Fitting a minibinder to a DUF5615 domain-containing protein

This site on a bacterial DUF5615 domain-containing protein presents two kinds of chemistry side by side. A helix exposes small, nonpolar side chains, while the neighboring strands and loops are rich in arginine. A binder has to cover the first surface while accommodating the charges of the second. All structures and changes in binding here come from computation, and none has been measured.

The target sequence is: MKLLVDMNLSPRWVDVLADAGIEAAHWSAVGAFNAQDSEIMAYASASNCVGLTHDLDFGAILAATHGEKPSVVQIRAEDVSPDAIGKQIVIALRQMASELEEGALLTVDPNRTRLRLLPLQLRG

The starting design, a helical minibinder of 93 residues, is: SNMLEDMREYIKNPENLRDMAYNISYEMAAQDEDEDEDEAEERLEKEFKNASKAEMAKLFKKAFDKYMKRKAKEKKVHLMREIYDVVVKALLQ

In silico complex, binder last:
């Protein structure tokens, strides 16, 4: 499992994930800093990466694409720094690794984790 | 790549259109810090399940208008507006 950290999250996430044994790249090292969300998601899909984002629009875009990829982990919290939520994210990634490899939207906030399998469905 | 064209083809099926309109509405509503995510899901499932196209258009526009108010100061709503236009056009046909 390889993560793609979007522009809205700290590049420190790459180091924090690496320390936990999780390969990651920050979008700033991949493409244009002003890339549209669709470009970032297309790259994640083509490269078989799991998107890590604070941008909750990725869920709506996944609903619109009706695709099985990319898997996305959305952080729904006021403090999205690795110091604040890094342990919870690492735990969630490890627990849901199989689902994220196959196609899932994982929403993580301080109190809960919500998993939706891709493609998103009315009764899913 | 050509996501909007894929959407247009997919939503020619009325049940796919209902499913997409629901899921997009849910994902927009889930961003609302004032609404419980589980309550939004339950409400929207009930509202969309047997809604006519006209009713779904009203529901979808309501969710989008609220989303736009939250995003008023952000530059990245362009794709979401394109998605909105595709879904609304299909719902009003």
């Amino acid at each position: 499992m390889k993560l793609l950290v979007d522009m809205n999250l700290s590049p420190r996430w790459v180091d924090v994930l690496a320390d936990a044994g999780i390969e990651a790249a920050h979008w700033s090292a991949v493409g244009a800093f002003n890339a549209q969300d669709s470009e970032i998601m297309a790259y994640a899909s083509a490269s078989n990466c799991v998107g890590l984002t604070h941008d909750l629009d990725f869920g709506a875009i996944l609903a619109a694409t009706h695709g099985e990829k990319p898997s996305v982990v959305q952080i729904r919290a006021e403090d999205v720094s690795p110091d604040a939520i890094g342990k919870q994210i690492v735990i969630a990634l490890r627990q849901m690794a199989s689902e994220l490899e196959e196609g899932a939207l994982l929403t993580v906030d301080p109190n809960r984790t919500r998993l939706r399998l891709l493609p998103l469905q009315l009764r899913g | 790549s050509n996501m909007l064209e894929d959407m247009r083809e997919y939503i020619k099926n009325p049940e796919n259109l209902r499913d997409m309109a629901y899921n997009i509405s849910y994902e927009m509503a889930a961003q609302d810090e004032d609404e419980d995510e589980d309550e939004a899901e339950e409400r929207l499932e009930k509202e969309f399940k047997n809604a006519s196209k006209a009713e779904m258009a009203k529901l979808f526009k309501k969710a989008f208008d609220k989303y736009m108010k939250r995003k008023a100061k952000e530059k990245k709503v362009h794709l979401m507006r394109e998605i909105y236009d595709v879904v609304v056009k299909a719902l009003l046909q």

The binder's second helix crosses the site, from target Ala60 and Ala64 to Arg116 and Leu122. Its third helix faces the arginines, and its other helices gather around the target helix.

The first candidate changes binder Leu79, which rests against target Ile61 from the fifth helix, to Lys. What follows is a predicted impairment of binding. The binder can no longer be placed reliably, so there are no new contacts to read, but a charge is probably a poor partner for isoleucine. Leu79 stays.

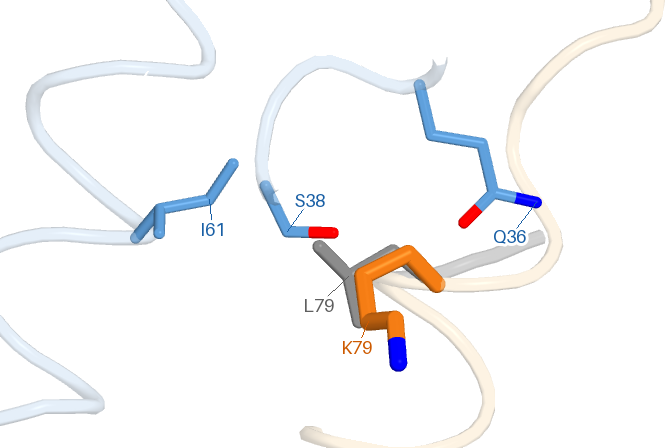
Leu79 to Lys is shown near target Gln36, Ser38 and Ile61, with the old side chain gray, the new one orange and the target residues blue. Dashes in these pictures mark polar contacts in a single prediction; only those that persist from model to model count as bonds in the text.

In the binder's third helix, Glu41 forms a salt bridge with target Arg114. Taken on its own, Glu41 to Gln appears binding-neutral in the prediction. The amide hydrogen-bonds to the same arginine, which suggests that a neutral polar partner serves about as well here as a charged one. The mutation is not kept.

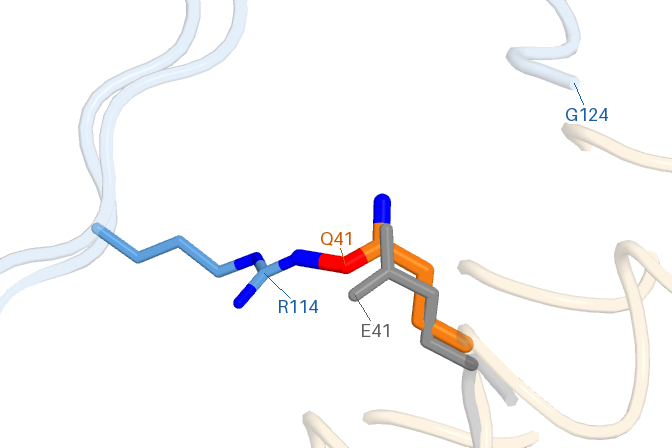
Glu41 to Gln is shown with target Arg114 and Gly124.

One turn along, binder Glu45 lies against target Leu122. Introduced into the starting design, Glu45 to Asn is a neutral change for computed binding. Asparagine keeps the leucine contact and hydrogen-bonds to the backbone of target Arg123, while binder Lys49 reaches the backbone of target Gly124. Such bonds may do little more than replace bonds to water. The starting design stands.

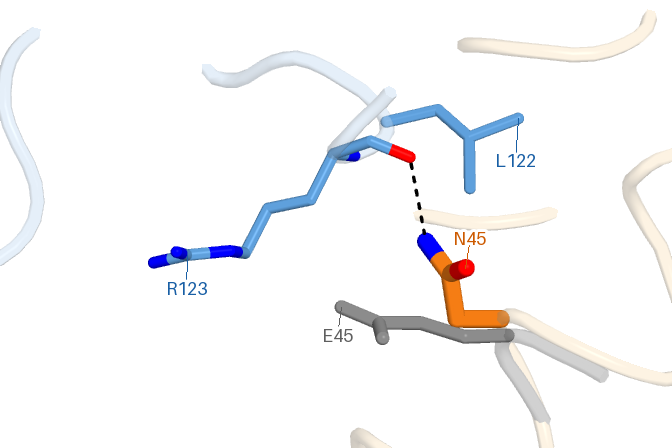
Glu45 to Asn is shown with target Leu122 and Arg123.

Another candidate changes binder Leu79, the partner of target Ile61, to Tyr. Engineered into the starting design, this mutation is predicted to loosen binding and is dropped. Again the binder's placement is uncertain. Since lysine and tyrosine both do worse, I infer that this position prefers a nonpolar side chain of moderate size.

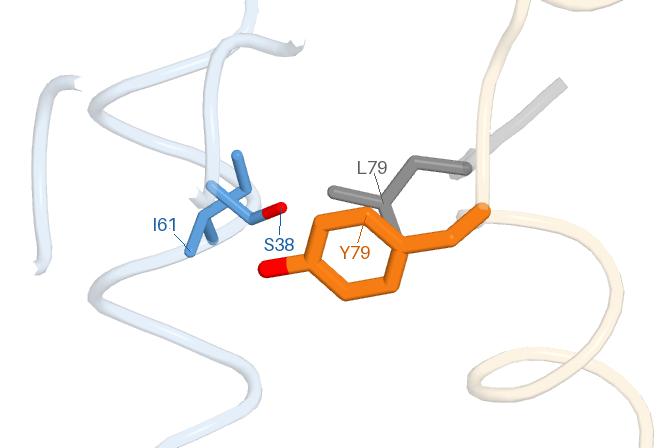
Leu79 to Tyr is shown with target Ser38 and Ile61.

Binder Lys49, in the third helix, holds its positive charge close to target Arg123. After Lys49 to Leu, modelled binding improves. Leucine lies against the arginine, so the likely benefit is relief of charge repulsion, perhaps with some added nonpolar contact. This becomes the best design so far.

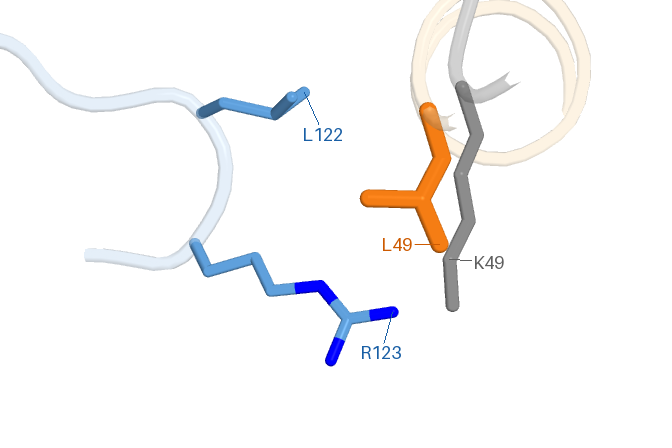
Lys49 to Leu is shown with target Leu122 and Arg123.

With Leu49 in place, the next mutation is binder Glu45 to Ala, at the contact with target Leu122. My read of the prediction is a probable gain in affinity. Alanine only grazes target Leu122 and Arg123, and binder Gln31 loses its hydrogen bonds to target Leu56 and Asp57, so the contacts do not explain the gain. Alanine's preference for helices, which asparagine lacks, may contribute. Ala45 is carried forward.

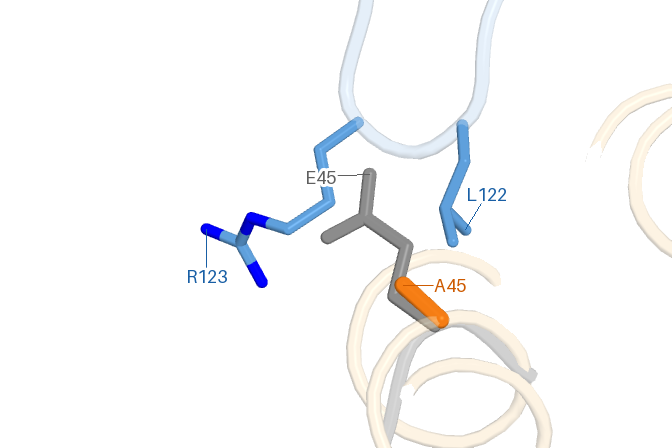
Glu45 to Ala is shown with target Leu122 and Arg123.

Near the start of the third helix, binder Glu37 now forms salt bridges with target Arg76 and Arg114 and leans against the latter. The candidate changes Glu37 to Pro, and what follows is a large enhancement of predicted binding. Proline gives up the salt bridges but stays against Arg114. Binder Gln31 recovers its hydrogen bonds, and the backbone of binder Asp32 bonds to target Arg76. Proline restricts the backbone and often suits a helix's first turn, so it may hold the preceding loop in a useful shape. It is kept.

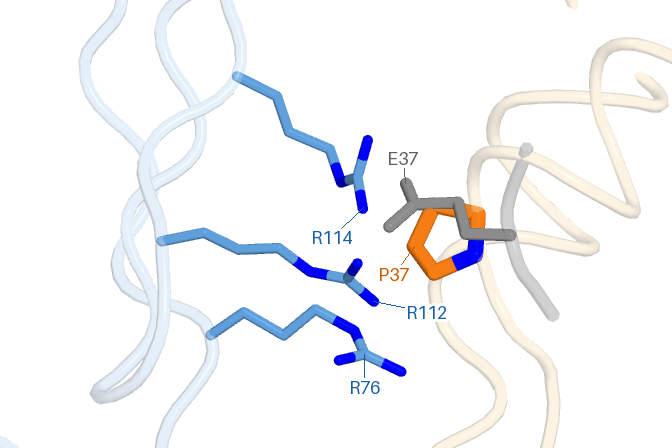
Glu37 to Pro is shown with target Arg76, Arg112 and Arg114.

In the second helix, binder Tyr26 lies against target Arg116. Taken on its own, Tyr26 to Leu appears to disfavor binding strongly in the model. Leucine scarcely reaches target Arg114 or Arg116, and new contacts elsewhere, including salt bridges from binder Lys76 to target Asp37 and Asp55, do not compensate. An aromatic ring probably offers arginine a broad face that leucine cannot supply. Tyr26 stays.

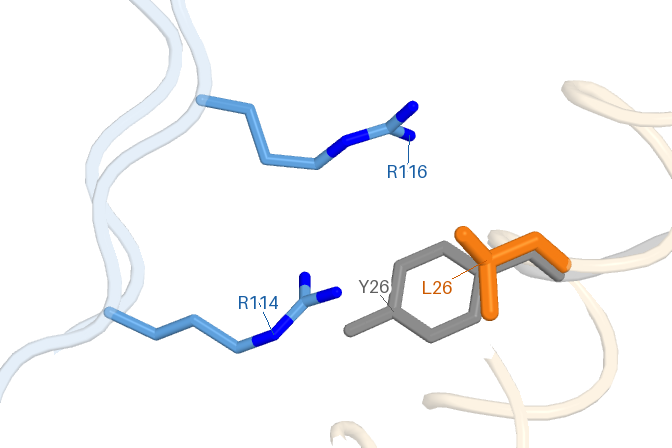
Tyr26 to Leu is shown with target Arg114 and Arg116.

The next candidate combines binder Asp19 to Asn, Ala30 to Ile and Ala72 to Gly. In the second helix, Asp19 touches target Gln121 and hydrogen-bonds to the Leu122 backbone, and the Ala30 backbone bonds to target Arg76. Ala72 sits in a loop without lasting target contact. Introduced together, the mutations are a predicted improvement for binding, and all are kept.

Asn19 adds a bond to the backbone of target Leu120, plausibly because its amide can donate hydrogen bonds. Binder Glu27 also gains a bond to target Gln74, while binder Pro37 and the Glu35 backbone engage target Arg76. This comparison cannot assign credit to any single mutation.

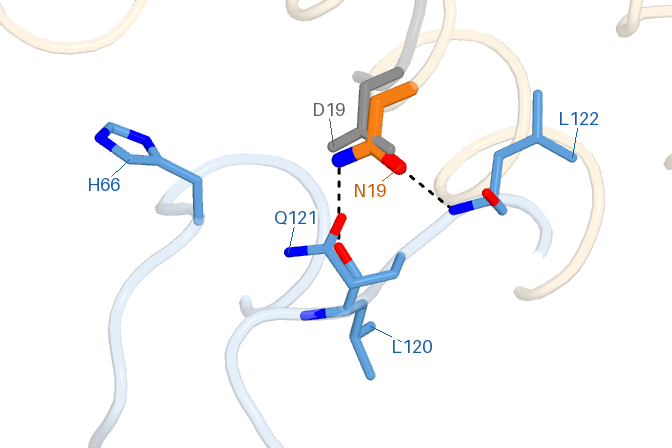
Asp19 to Asn is shown with target His66, Leu120, Gln121 and Leu122.

Another combination changes binder Ile30 to Ala, Ala45 to Ser and Leu49 to Lys. Ile30 bonds through its backbone to target Arg76, while Ala45 and Leu49 now only brush target Leu122 and Arg123. Engineered into the best design so far, the set loosens computed binding and is discarded. Ala30 keeps the backbone bond, and Ser45 and Lys49 make only glancing contact, but the interactions just gained by binder Glu27, Glu35 and Pro37 disappear. Restored positive charge or serine's weaker helix preference could contribute, though neither is isolated here.

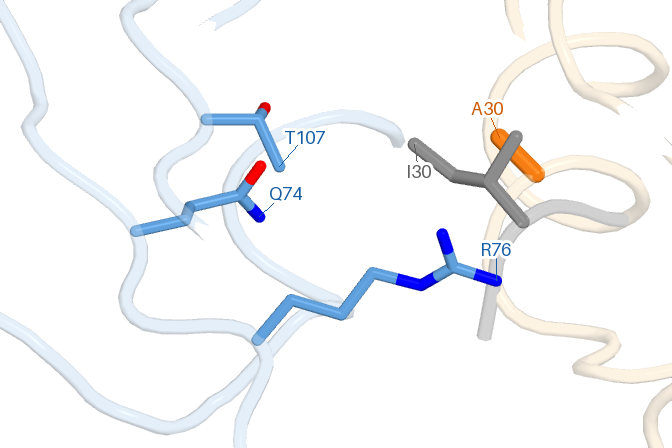
Ile30 to Ala is shown with target Gln74, Arg76 and Thr107.

Binder Glu27, in the second helix, sits against target Gly59 and Ala60, hydrogen-bonds to Gln74 and forms a salt bridge with Arg116. After Glu27 to Lys, predicted binding deteriorates sharply. No dependable arrangement of the complex emerges. The charge reversal presumably removes the salt bridge and brings a positive group up to Arg116. Glu27 is retained.

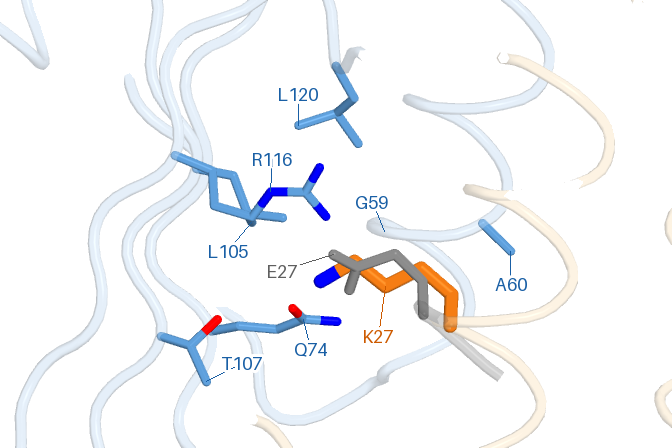
Glu27 to Lys is shown with target Gly59, Ala60, Gln74, Leu105, Thr107, Arg116 and Leu120.

Binder Ile30, whose backbone bonds to target Arg76, is next changed to Ala alone. I read the prediction as probably no real difference in affinity. The backbone bond survives, although the same Glu27, Glu35 and Pro37 contacts are lost as in the combination with Ser45 and Lys49. That earlier setback therefore probably involves position 45, 49 or both, and the gain before it more likely owes something to Asn19 or Gly72. The best design so far keeps Ile30.

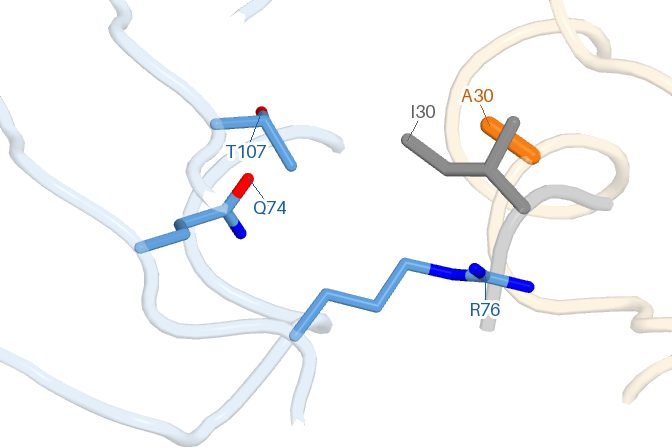
Ile30 to Ala is shown beside target Gln74, Arg76 and Thr107.

From the fifth helix, binder Met80 covers target Ala60. By itself, Met80 to Asn appears to disfavor modelled binding heavily. Asparagine finds no persistent contact, binder Tyr67 and Lys71 lose their packing and salt bridge, respectively, with target Asp57, and binder Glu27 lets go of target Gln74. The short polar side chain probably leaves a gap that unsettles its neighbors. Met80 stays.

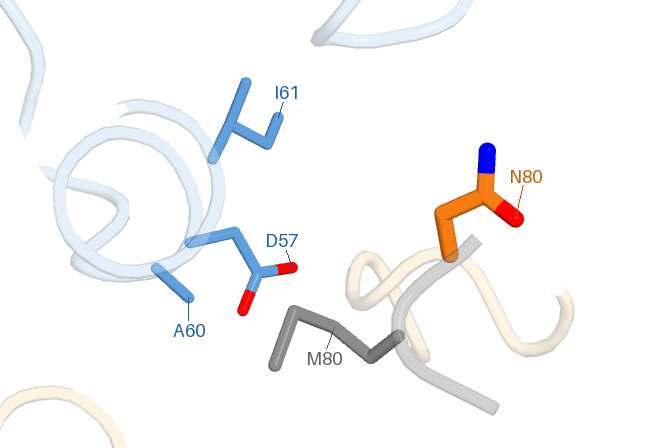
Met80 to Asn is shown with target Asp57, Ala60 and Ile61.

Binder Glu27 combines packing at target Gly59 and Ala60 with polar bonds to Gln74 and Arg116. Introduced here, Glu27 to Ile is a large setback for predicted binding. Isoleucine fits against target Leu56, Gly59 and Ala60 but cannot make those bonds. Binder Glu41 picks up target Arg116, yet binder Tyr26 loses its contact with that arginine and Gln31 loses its hydrogen bonds. Together with the lysine result, this suggests that the carboxylate matters beyond the space it fills. The mutation is dropped.

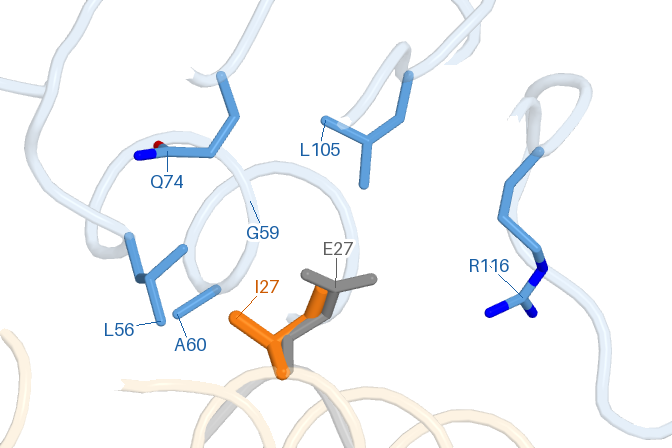
Glu27 to Ile is shown with target Leu56, Gly59, Ala60, Gln74, Leu105 and Arg116.

Binder Leu49 lightly touches target Leu122 and Arg123. Engineered into the best design so far, Leu49 to Trp is expected to preserve binding at about the same level. The indole spreads over target Leu122, Arg123 and Gly124 without clear benefit, supporting the idea that removing lysine matters more here than adding contact area. Leu49 remains.

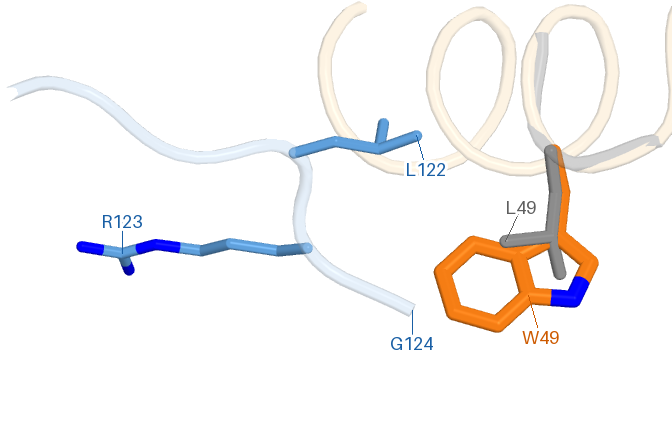
Leu49 to Trp is shown with target Leu122, Arg123 and Gly124.

In the second helix, binder Asn23 nestles against target Ala63 and Leu120 and hydrogen-bonds to Arg116 and the Leu120 backbone. After Asn23 to His, computed binding deteriorates. Histidine touches target Leu120 and Gln121 and bonds to the backbones of Gln121 and Leu122, giving up Arg116 and Ala63. Binder Ile24, Glu27 and Gln31 also lose contacts, as though the larger ring displaces the helix. Asn23 is retained.

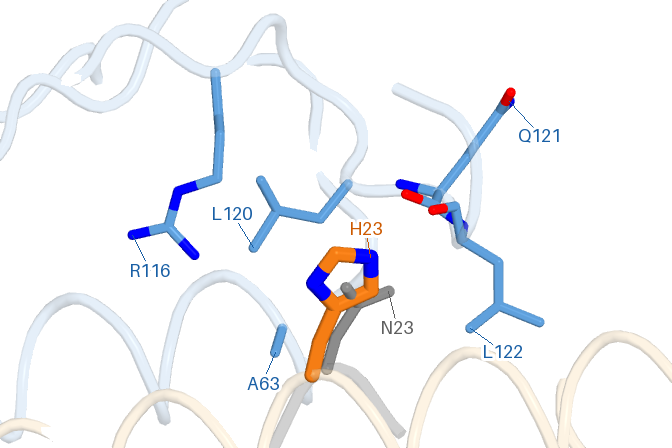
Asn23 to His is shown with target Ala63, Arg116, Leu120, Gln121 and Leu122.

Binder Asp6, in the first helix, just skims target His66. My read on Asp6 to Glu is probably no real difference in predicted affinity. The longer side chain carries the same charge and makes an equally faint contact, as one might expect at the rim of an interface. The mutation is not adopted.

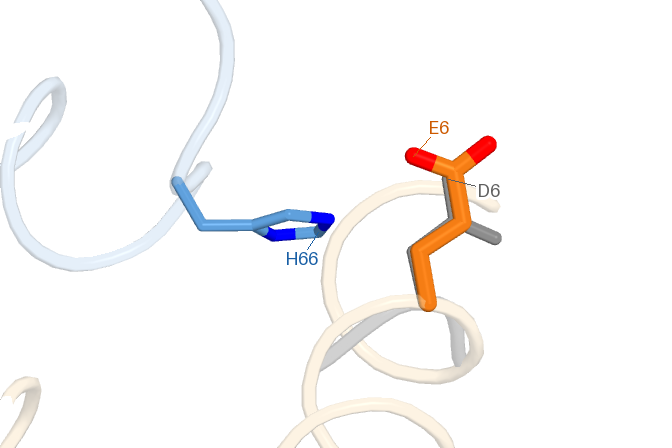
Asp6 to Glu is shown with target His66.

The best design overall carries Asp19 to Asn, Ala30 to Ile, Glu37 to Pro, Glu45 to Ala, Lys49 to Leu and Ala72 to Gly. It is predicted to bind far better than the starting design, and its interface is modelled with confidence.

Its sequence is: SNMLEDMREYIKNPENLRNMAYNISYEMAIQDEDEDPDEAEERLAKEFLNASKAEMAKLFKKAFDKYMKRKGKEKKVHLMREIYDVVVKALLQ

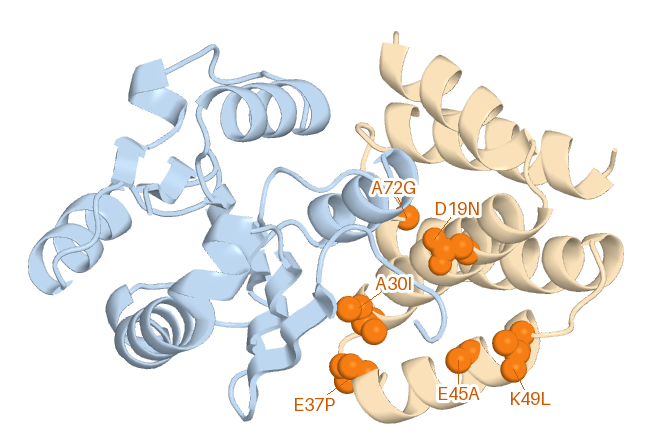
The whole final complex is shown with the target pale blue, the binder pale orange and the side chains that differ from the start as orange spheres.

For this target, the predictions favor a second helix that meets target Arg116 with a compact amide at binder position 23, an aromatic ring at 26 and a carboxylate at 27. They also favor nonpolar side chains such as binder Leu79 and Met80 over target Ile61 and Ala60. Binder Met7, Met20, Ile24 and Ile83 extend that cover to target Ala64, though they are untested.

In the third helix, the predictions favor proline at 37, alanine at 45 and an uncharged, nonpolar residue at 49. Asn19 plausibly suits the backbone around target Leu120, but its effect is not separated from that of Gly72. Positions 6, 30 and 41 tolerate the alternatives tried. The choices to avoid are positive charge facing the target's arginines, polar replacements at 79 and 80, extra bulk at 23, and aliphatic replacements at 26 and 27. Simply adding hydrogen bonds or contact area at the rim brings little predicted benefit.